Side-chain edits in a minibinder against FabG

The target is the bacterial 3-oxoacyl-[acyl-carrier-protein] reductase FabG.

Target sequence: MAIEHTDLAGKRILLTGGTTGIGRATLERLAGEGARVLTFGRHQEPLEEALAKARNGGGEVFGITADSSTREGIEKVFAAVDEQLGGVDMLVACAALGAEPIHEMADDDWRLVIETNLTGYLACAKASIERMERQGGGHLLFVGSISTEIKAEGESVYAATKAGVQAFAETLRKEIADNNIKVSVVQPGSVESDMQECSDEEKRDAVAEQQMLHAEEIAEAILFVLTRSPACDVVNLRIEPRIQKTS

Starting binder sequence: MDEPLVVRARPNPDNPGTKIVEIEAGNNITEPFGEELEELGVEFDEEDVEFLTFTPDAVSVELEIPSDVLEEEVKNFVKQLIEFLKKIAR

The predicted pose of the binder on its target:
Amino acid sequence: MAIEHTDLAGKRILLTGGTTGIGRATLERLAGEGARVLTFGRHQEPLEEALAKARNGGGEVFGITADSSTREGIEKVFAAVDEQLGGVDMLVACAALGAEPIHEMADDDWRLVIETNLTGYLACAKASIERMERQGGGHLLFVGSISTEIKAEGESVYAATKAGVQAFAETLRKEIADNNIKVSVVQPGSVESDMQECSDEEKRDAVAEQQMLHAEEIAEAILFVLTRSPACDVVNLRIEPRIQKTS
Amino acid sequence: MDEPLVVRARPNPDNPGTKIVEIEAGNNITEPFGEELEELGVEFDEEDVEFLTFTPDAVSVELEIPSDVLEEEVKNFVKQLIEFLKKIAR
Repeated sequence: MAIEHTDLAGKRILLTGGTTGIGRATLERLAGEGARVLTFGRHQEPLEEALAKARNGGGEVFGITADSSTREGIEKVFAAVDEQLGGVDMLVACAALGAEPIHEMADDDWRLVIETNLTGYLACAKASIERMERQGGGHLLFVGSISTEIKAEGESVYAATKAGVQAFAETLRKEIADNNIKVSVVQPGSVESDMQECSDEEKRDAVAEQQMLHAEEIAEAILFVLTRSPACDVVNLRIEPRIQKTS
Repeated sequence: MDEPLVVRARPNPDNPGTKIVEIEAGNNITEPFGEELEELGVEFDEEDVEFLTFTPDAVSVELEIPSDVLEEEVKNFVKQLIEFLKKIAR
């Protein structure tokens, strides 16, 4: 029996966090494969830049400003999904905020991280499932993190949110298996776009020393997972740089 | 030296009629999940094994597939995974 890949051309894809990092690289790649992609971010200028870049490659992309940490933001996103895509075949959840140790964060800041990195994922998944059930199937892909295994000092808030996403995805997959909806997690190791406190030179040095992944490598992993045959259910894909720092 | 490719399977008690296949590929492979997994006797080209020894990235994949899926189909998936690793190593 020959294995036939899923074609992304014409797929209606909601991509969260498509303005920066992994999400931006993924937006460009999905558009380049002929998908119809809606993305969103909180800030207009990064959104416009991401959309322009993806369109320059010939893709059909849509974007709105929205805040996935709020109920109103989620409602705005899915109104745009209905209007501009007409449904959703795939959800790719990449939106994430970094965090500091909780005792060094203002109360509103760590709460925003939870609402963005966890609650937002759940809300987008729920709304996507509602549409996929009417459409006869779909694929949910969540970007997790190796931080749930490393549990390094300074990562307590971030790791908690990613552990929550990964547990949610694993459990959800069992709950909706009969709905013809795939649920996958991609767990990246260290990615250059995550080094918020490093200079550009330090980031280039880490990549050159094989200690970090390019955001584009994670985007390729996402596409690999999305394009398997209908019978092939990739539950989890973890990808790490050759030299993964664990402390 | 780390093993460049590990492919193992186990029955899936949560969804009888399916099996879980775990694949670790690339350099610096860590110990696979599940200590009582059945190792699959899947043969690969020497060139692919050599590549995996030196690839810059490592990948761990978990699949859920029907129990009656043939070993050859798992081998084809692993070949696709290797081609993916070659693509991103550029």

All structures and outcomes described here are computed predictions, and no binding was measured.

The first variant carries L63V. In the binder's fourth strand, Leu63 rests against target Val234. The edit is predicted to destabilize the complex severely. The binder has no reliable placement, so new contacts cannot be assigned, but valine may be too short to fill the space leucine occupies.

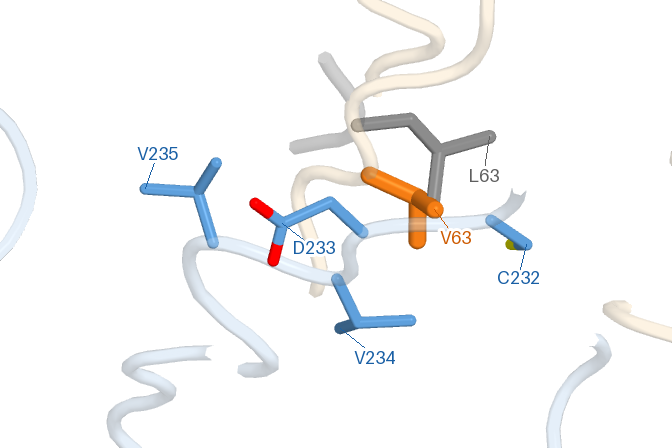
L63V overlaid on the parent's pose, with the old side chain in gray, the new one in orange and target Cys232, Asp233, Val234 and Val235 in blue. In every panel, a dashed line is a polar contact in that particular model; the text goes by what most predictions agree on, which may be fewer bonds.

Q80D alters the binder's second helix, where Gln80 hydrogen-bonds to target His5 and Arg228 and lies against His5 and Phe224. This edit is predicted to stabilize the complex. Asp80 keeps the His5 hydrogen bond and the Phe224 contact while forming a salt bridge with Arg228. That charge pairing probably explains the gain, although contacts elsewhere also shift. Q80D enters the parent sequence.

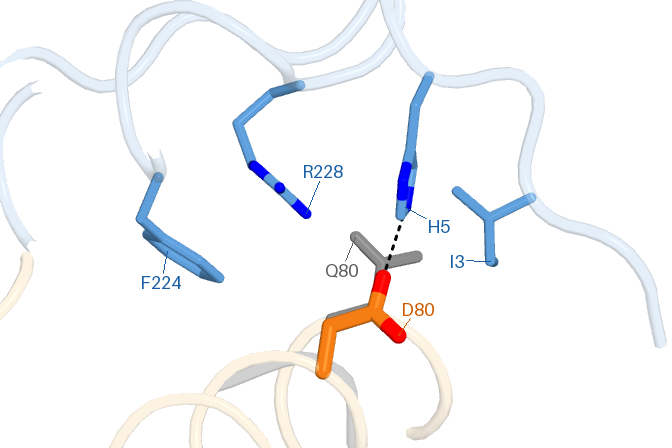
Q80D with target Ile3, His5, Phe224 and Arg228.

L81V/F84M changes the same helix. Binder Leu81 touches target Phe224, and binder Phe84 lies across target Glu220, Ala221, Phe224 and Ile239. A large destabilization is predicted, with no dependable binding arrangement. Shortening the leucine and removing the aromatic ring could each weaken hydrophobic packing, and this variant cannot separate their effects.

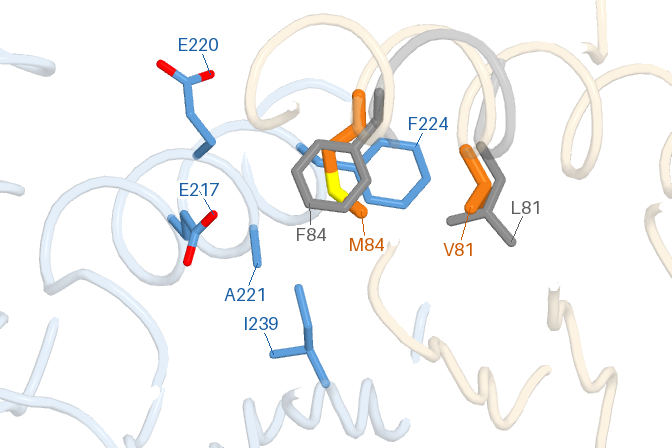
L81V/F84M with target Glu220, Ala221, Phe224 and Ile239.

R90S replaces the binder's C-terminal arginine, which has no persistent contact with the target. Predicted stability is essentially unchanged. Ser90 finds no regular partner either, which suggests that this position lies outside the interface. The parent sequence keeps Arg90.

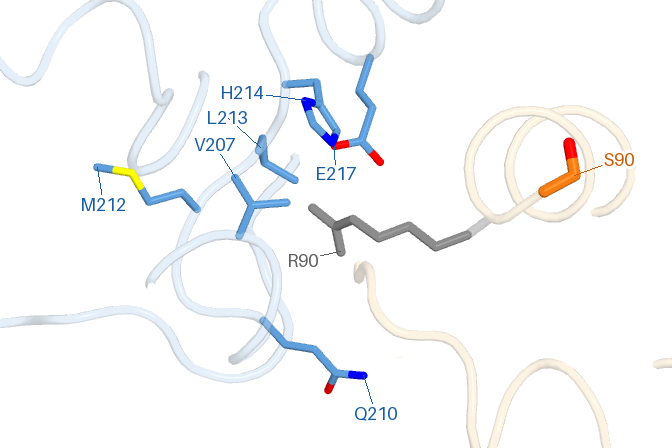
R90S with target Gln210, Leu213 and Glu217.

V61W puts tryptophan in the binder's fourth strand, where Val61 meets target Leu237. The edit is predicted to destabilize the complex greatly, and the binder's position becomes uncertain. This strand pairs with a target strand through backbone hydrogen bonds, so there may be too little room for a bulky indole ring.

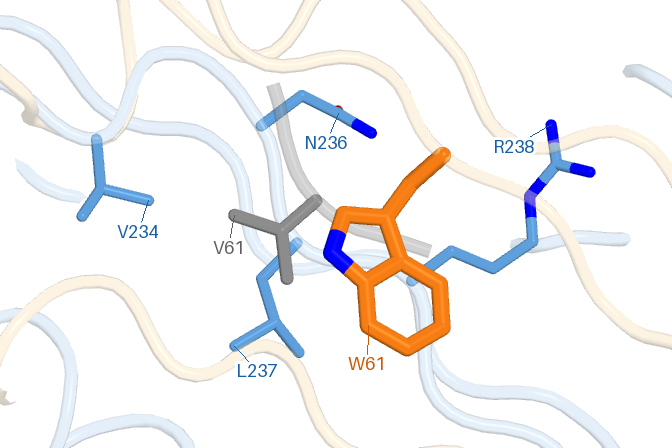
V61W overlaid on the parent's pose, with target Val234, Asn236, Leu237 and Arg238.

V59L enlarges another residue of that binder strand, Val59, which contacts target Ile239. The complex is predicted to be about as stable as before. Leu59 leans on target Leu237 instead, apparently trading one hydrophobic contact for a comparable one. The edit is not carried forward.

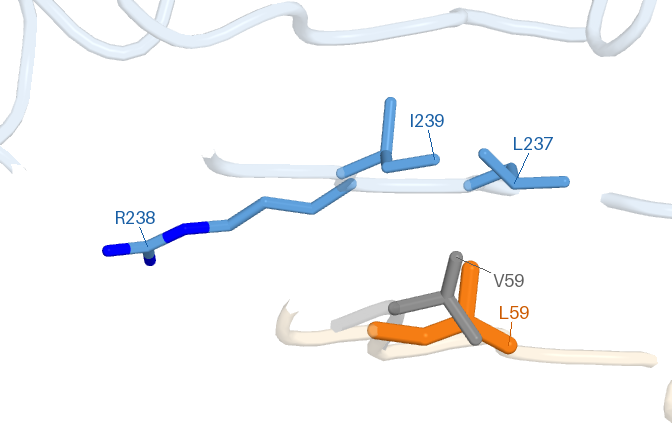
V59L with target Leu237, Arg238 and Ile239.

E62R/N76S combines a strand edit with a helix edit. Binder Glu62 forms backbone hydrogen bonds with target Val235 and Asn236 and sits against Val235, while binder Asn76 touches target Ile3. The pair has little predicted effect and is set aside. Arg62 preserves the same contacts despite the reversed charge, probably because they depend mainly on the backbone. Ser76 only grazes Ile3.

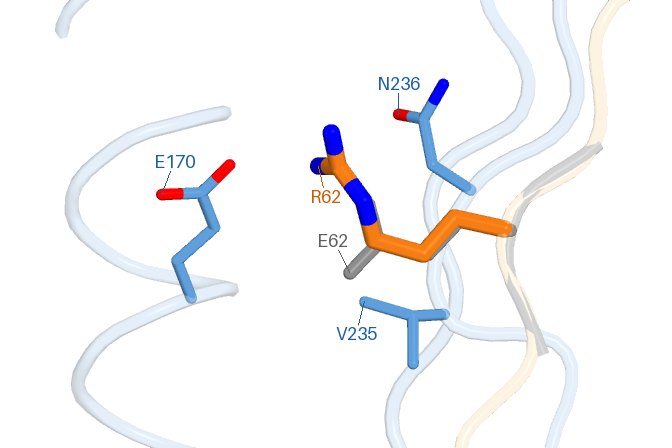
E62R with target Glu170, Val235 and Asn236.

In L81V/R90K, the binder residues replaced are Leu81, which contacts target Phe224, and the unengaged Arg90. Together the edits are predicted to destabilize the complex strongly, leaving no trustworthy pose. Since position 90 has already tolerated serine, L81V is the likelier cause. Valine has less reach than leucine and is less favorable in a helix.

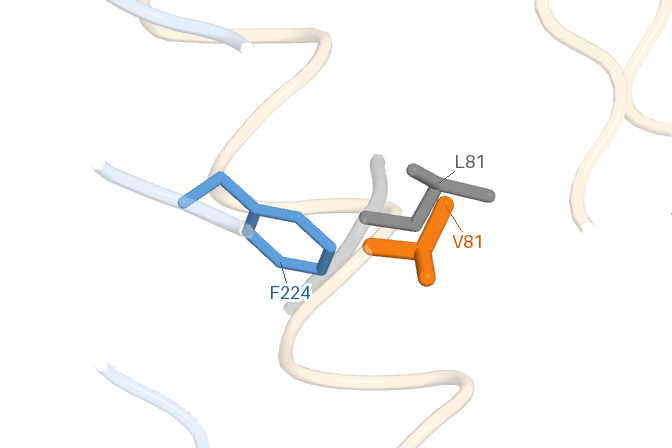
L81V with target Phe224.

D80I substitutes isoleucine for binder Asp80, the partner of target His5, Phe224 and Arg228. The prediction is a much less stable complex in which the binder cannot be placed with confidence. Isoleucine offers neither the hydrogen bonds of glutamine nor the salt bridge of aspartate, so this site appears to need a polar group.

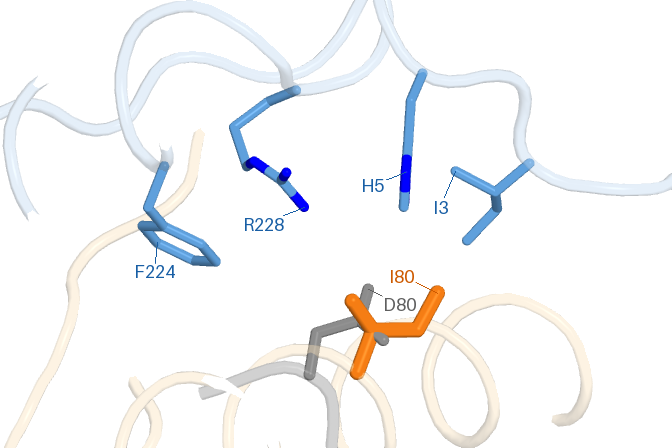
D80I with target Ile3, His5, Phe224 and Arg228.

L63D/D80P replaces both binder Leu63, which sits against target Val234, and binder Asp80, which pairs with target Arg228. This combination is predicted to destabilize the complex sharply, and no clear binding mode emerges. Aspartate puts charge at a hydrophobic contact, while proline removes the salt bridge and can distort the helix. Either could be responsible.

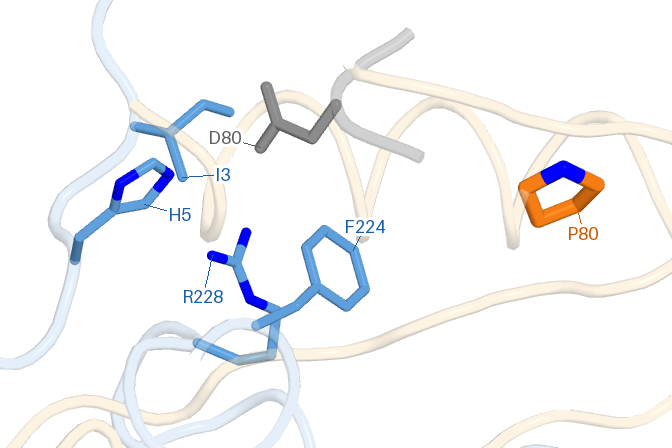
D80P overlaid on the parent's pose, with target His5, Phe224 and Arg228.

E64N neutralizes a residue in the binder's fourth strand. Glu64 forms a salt bridge with target Arg173 and a backbone hydrogen bond with target Asp233, whose negative charge lies close to its own. Predicted stability falls steeply, and the pose is no longer well defined. Losing the salt bridge seems to cost more than any relief from repulsion by Asp233 returns.

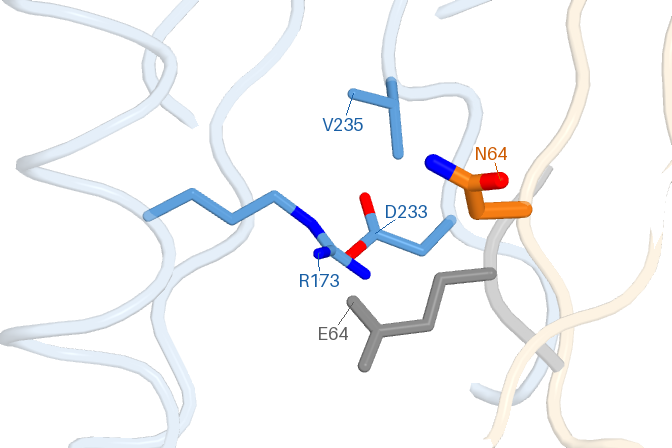
E64N with target Arg173, Asp233 and Val235.

R90M places a hydrophobic side chain at the binder's terminus, where Arg90 lacks a steady target partner. It is predicted neither to stabilize nor to destabilize the complex appreciably. Met90 also stays unengaged, and binder Thr30 loses its target contacts without evident cost. The parent sequence is unchanged.

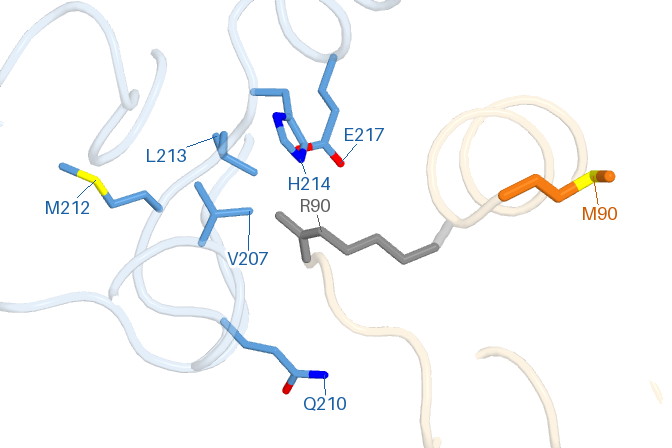
R90M with target Gln210, Leu213 and Glu217.

T53K/D57I edits the binder's first helix and fourth strand. Thr53 makes a backbone hydrogen bond to target Arg242, and Asp57 sits near the like charge of target Glu217. The pair is predicted to stabilize the complex greatly. Lys53 keeps the backbone bond, while Ile57 settles against target Leu213 and Ile239. Binder Leu63, Pro66 and Glu72 also gain contacts with target Cys232, Ala231 and Ile3, respectively. Exchanging repulsion for hydrophobic packing is a plausible explanation, though this variant isolates neither edit. Both join the parent sequence.

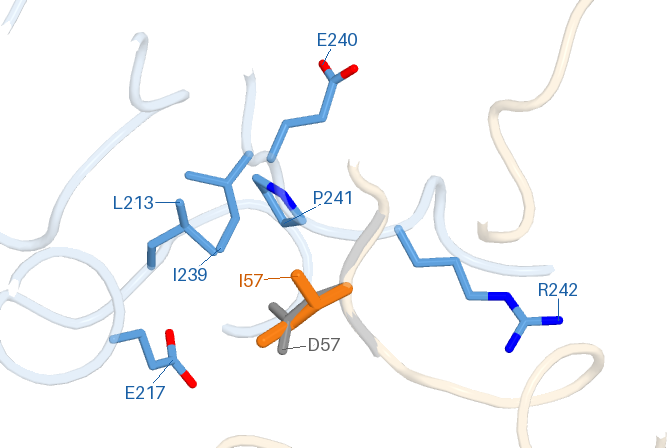
D57I with target Leu213, Glu217 and Ile239.

K53I replaces the binder's new lysine, whose contact is the backbone hydrogen bond to target Arg242. No appreciable change in stability is predicted, and Lys53 stays. Ile53 makes the same bond, so the side chain seems to matter little here. This indirectly supports D57I as the main source of the preceding gain.

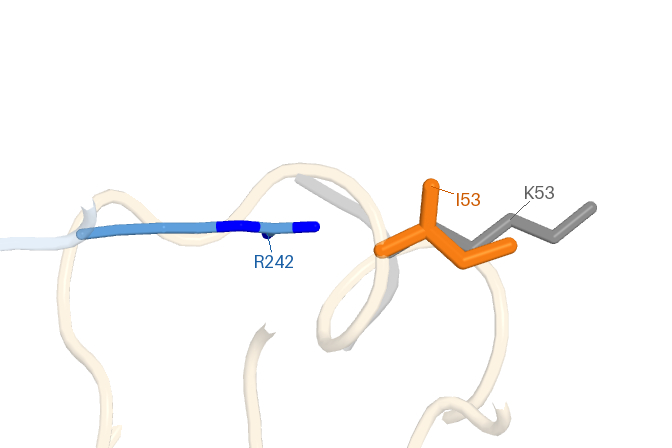
K53I with target Arg242.

N27S/E73I changes a binder loop and the second helix. Asn27 only brushes target Arg242, whereas Glu73 contacts target Ile3 and Ala231 and hydrogen-bonds to target Ser229. Predicted stability stays about level, and neither edit is kept. Ser27 remains peripheral. Ile73 retains the packing and adds target Cys232, which may offset the lost hydrogen bond.

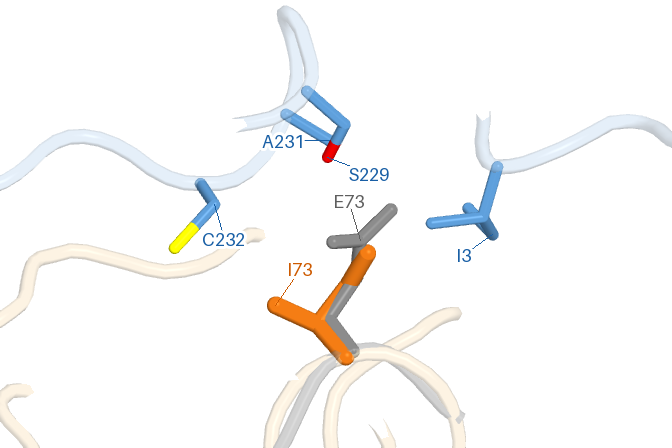
E73I with target Ile3, Ser229, Ala231 and Cys232.

L63M/F84K alters binder Leu63, now touching target Cys232 and Val234, and binder Phe84, which covers target Glu220, Ala221, Phe224 and Ile239. These edits are predicted to destabilize the complex severely. The binder shifts, with Met63 keeping only Val234 and Lys84 scarcely reaching Glu220. Binder Asp14 loses its salt bridge to target Lys174, and binder Lys53 and Thr55 lose their backbone bonds to target Arg242. Lysine is probably a poor substitute for an aromatic ring on this largely hydrophobic patch, but methionine may contribute too.

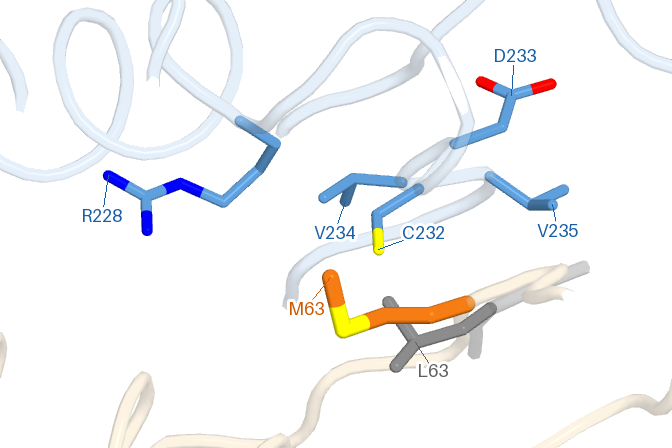
L63M with target Arg228, Cys232 and Val234.

The best design overall is Q80D/T53K/D57I, which is predicted to form a much more stable complex than the starting binder.

Final binder sequence: MDEPLVVRARPNPDNPGTKIVEIEAGNNITEPFGEELEELGVEFDEEDVEFLKFTPIAVSVELEIPSDVLEEEVKNFVKDLIEFLKKIAR

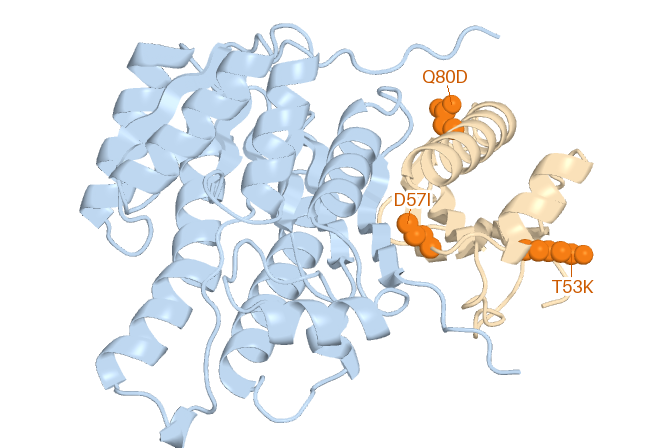
The final complex, with the target in pale blue, the binder in pale orange and the side chains changed by T53K, D57I and Q80D as orange spheres.

Against this target, the predictions favor a binder strand that pairs with the backbone of target Asp233 to Arg242 and presents hydrophobic side chains of suitable size. These are isoleucine at binder position 57, valine or leucine at 59, valine at 61 and leucine at 63. Beside the strand, a binder helix covers target Phe224 with Phe77, Leu81 and Phe84. Acidic side chains are favored where they meet positive charge, as binder Glu64 does with target Arg173 and binder Asp80 with target Arg228. Binder positions 27, 53, 62, 73, 76 and 90 tolerate the substitutions tried.

The predictions argue against valine at binder position 63, tryptophan at 61, asparagine at 64 and isoleucine at 80. With less certainty, because the evidence comes from paired edits, they also disfavor shortening binder Leu81, removing the ring of binder Phe84 and leaving a negative charge at binder position 57 beside target Glu217.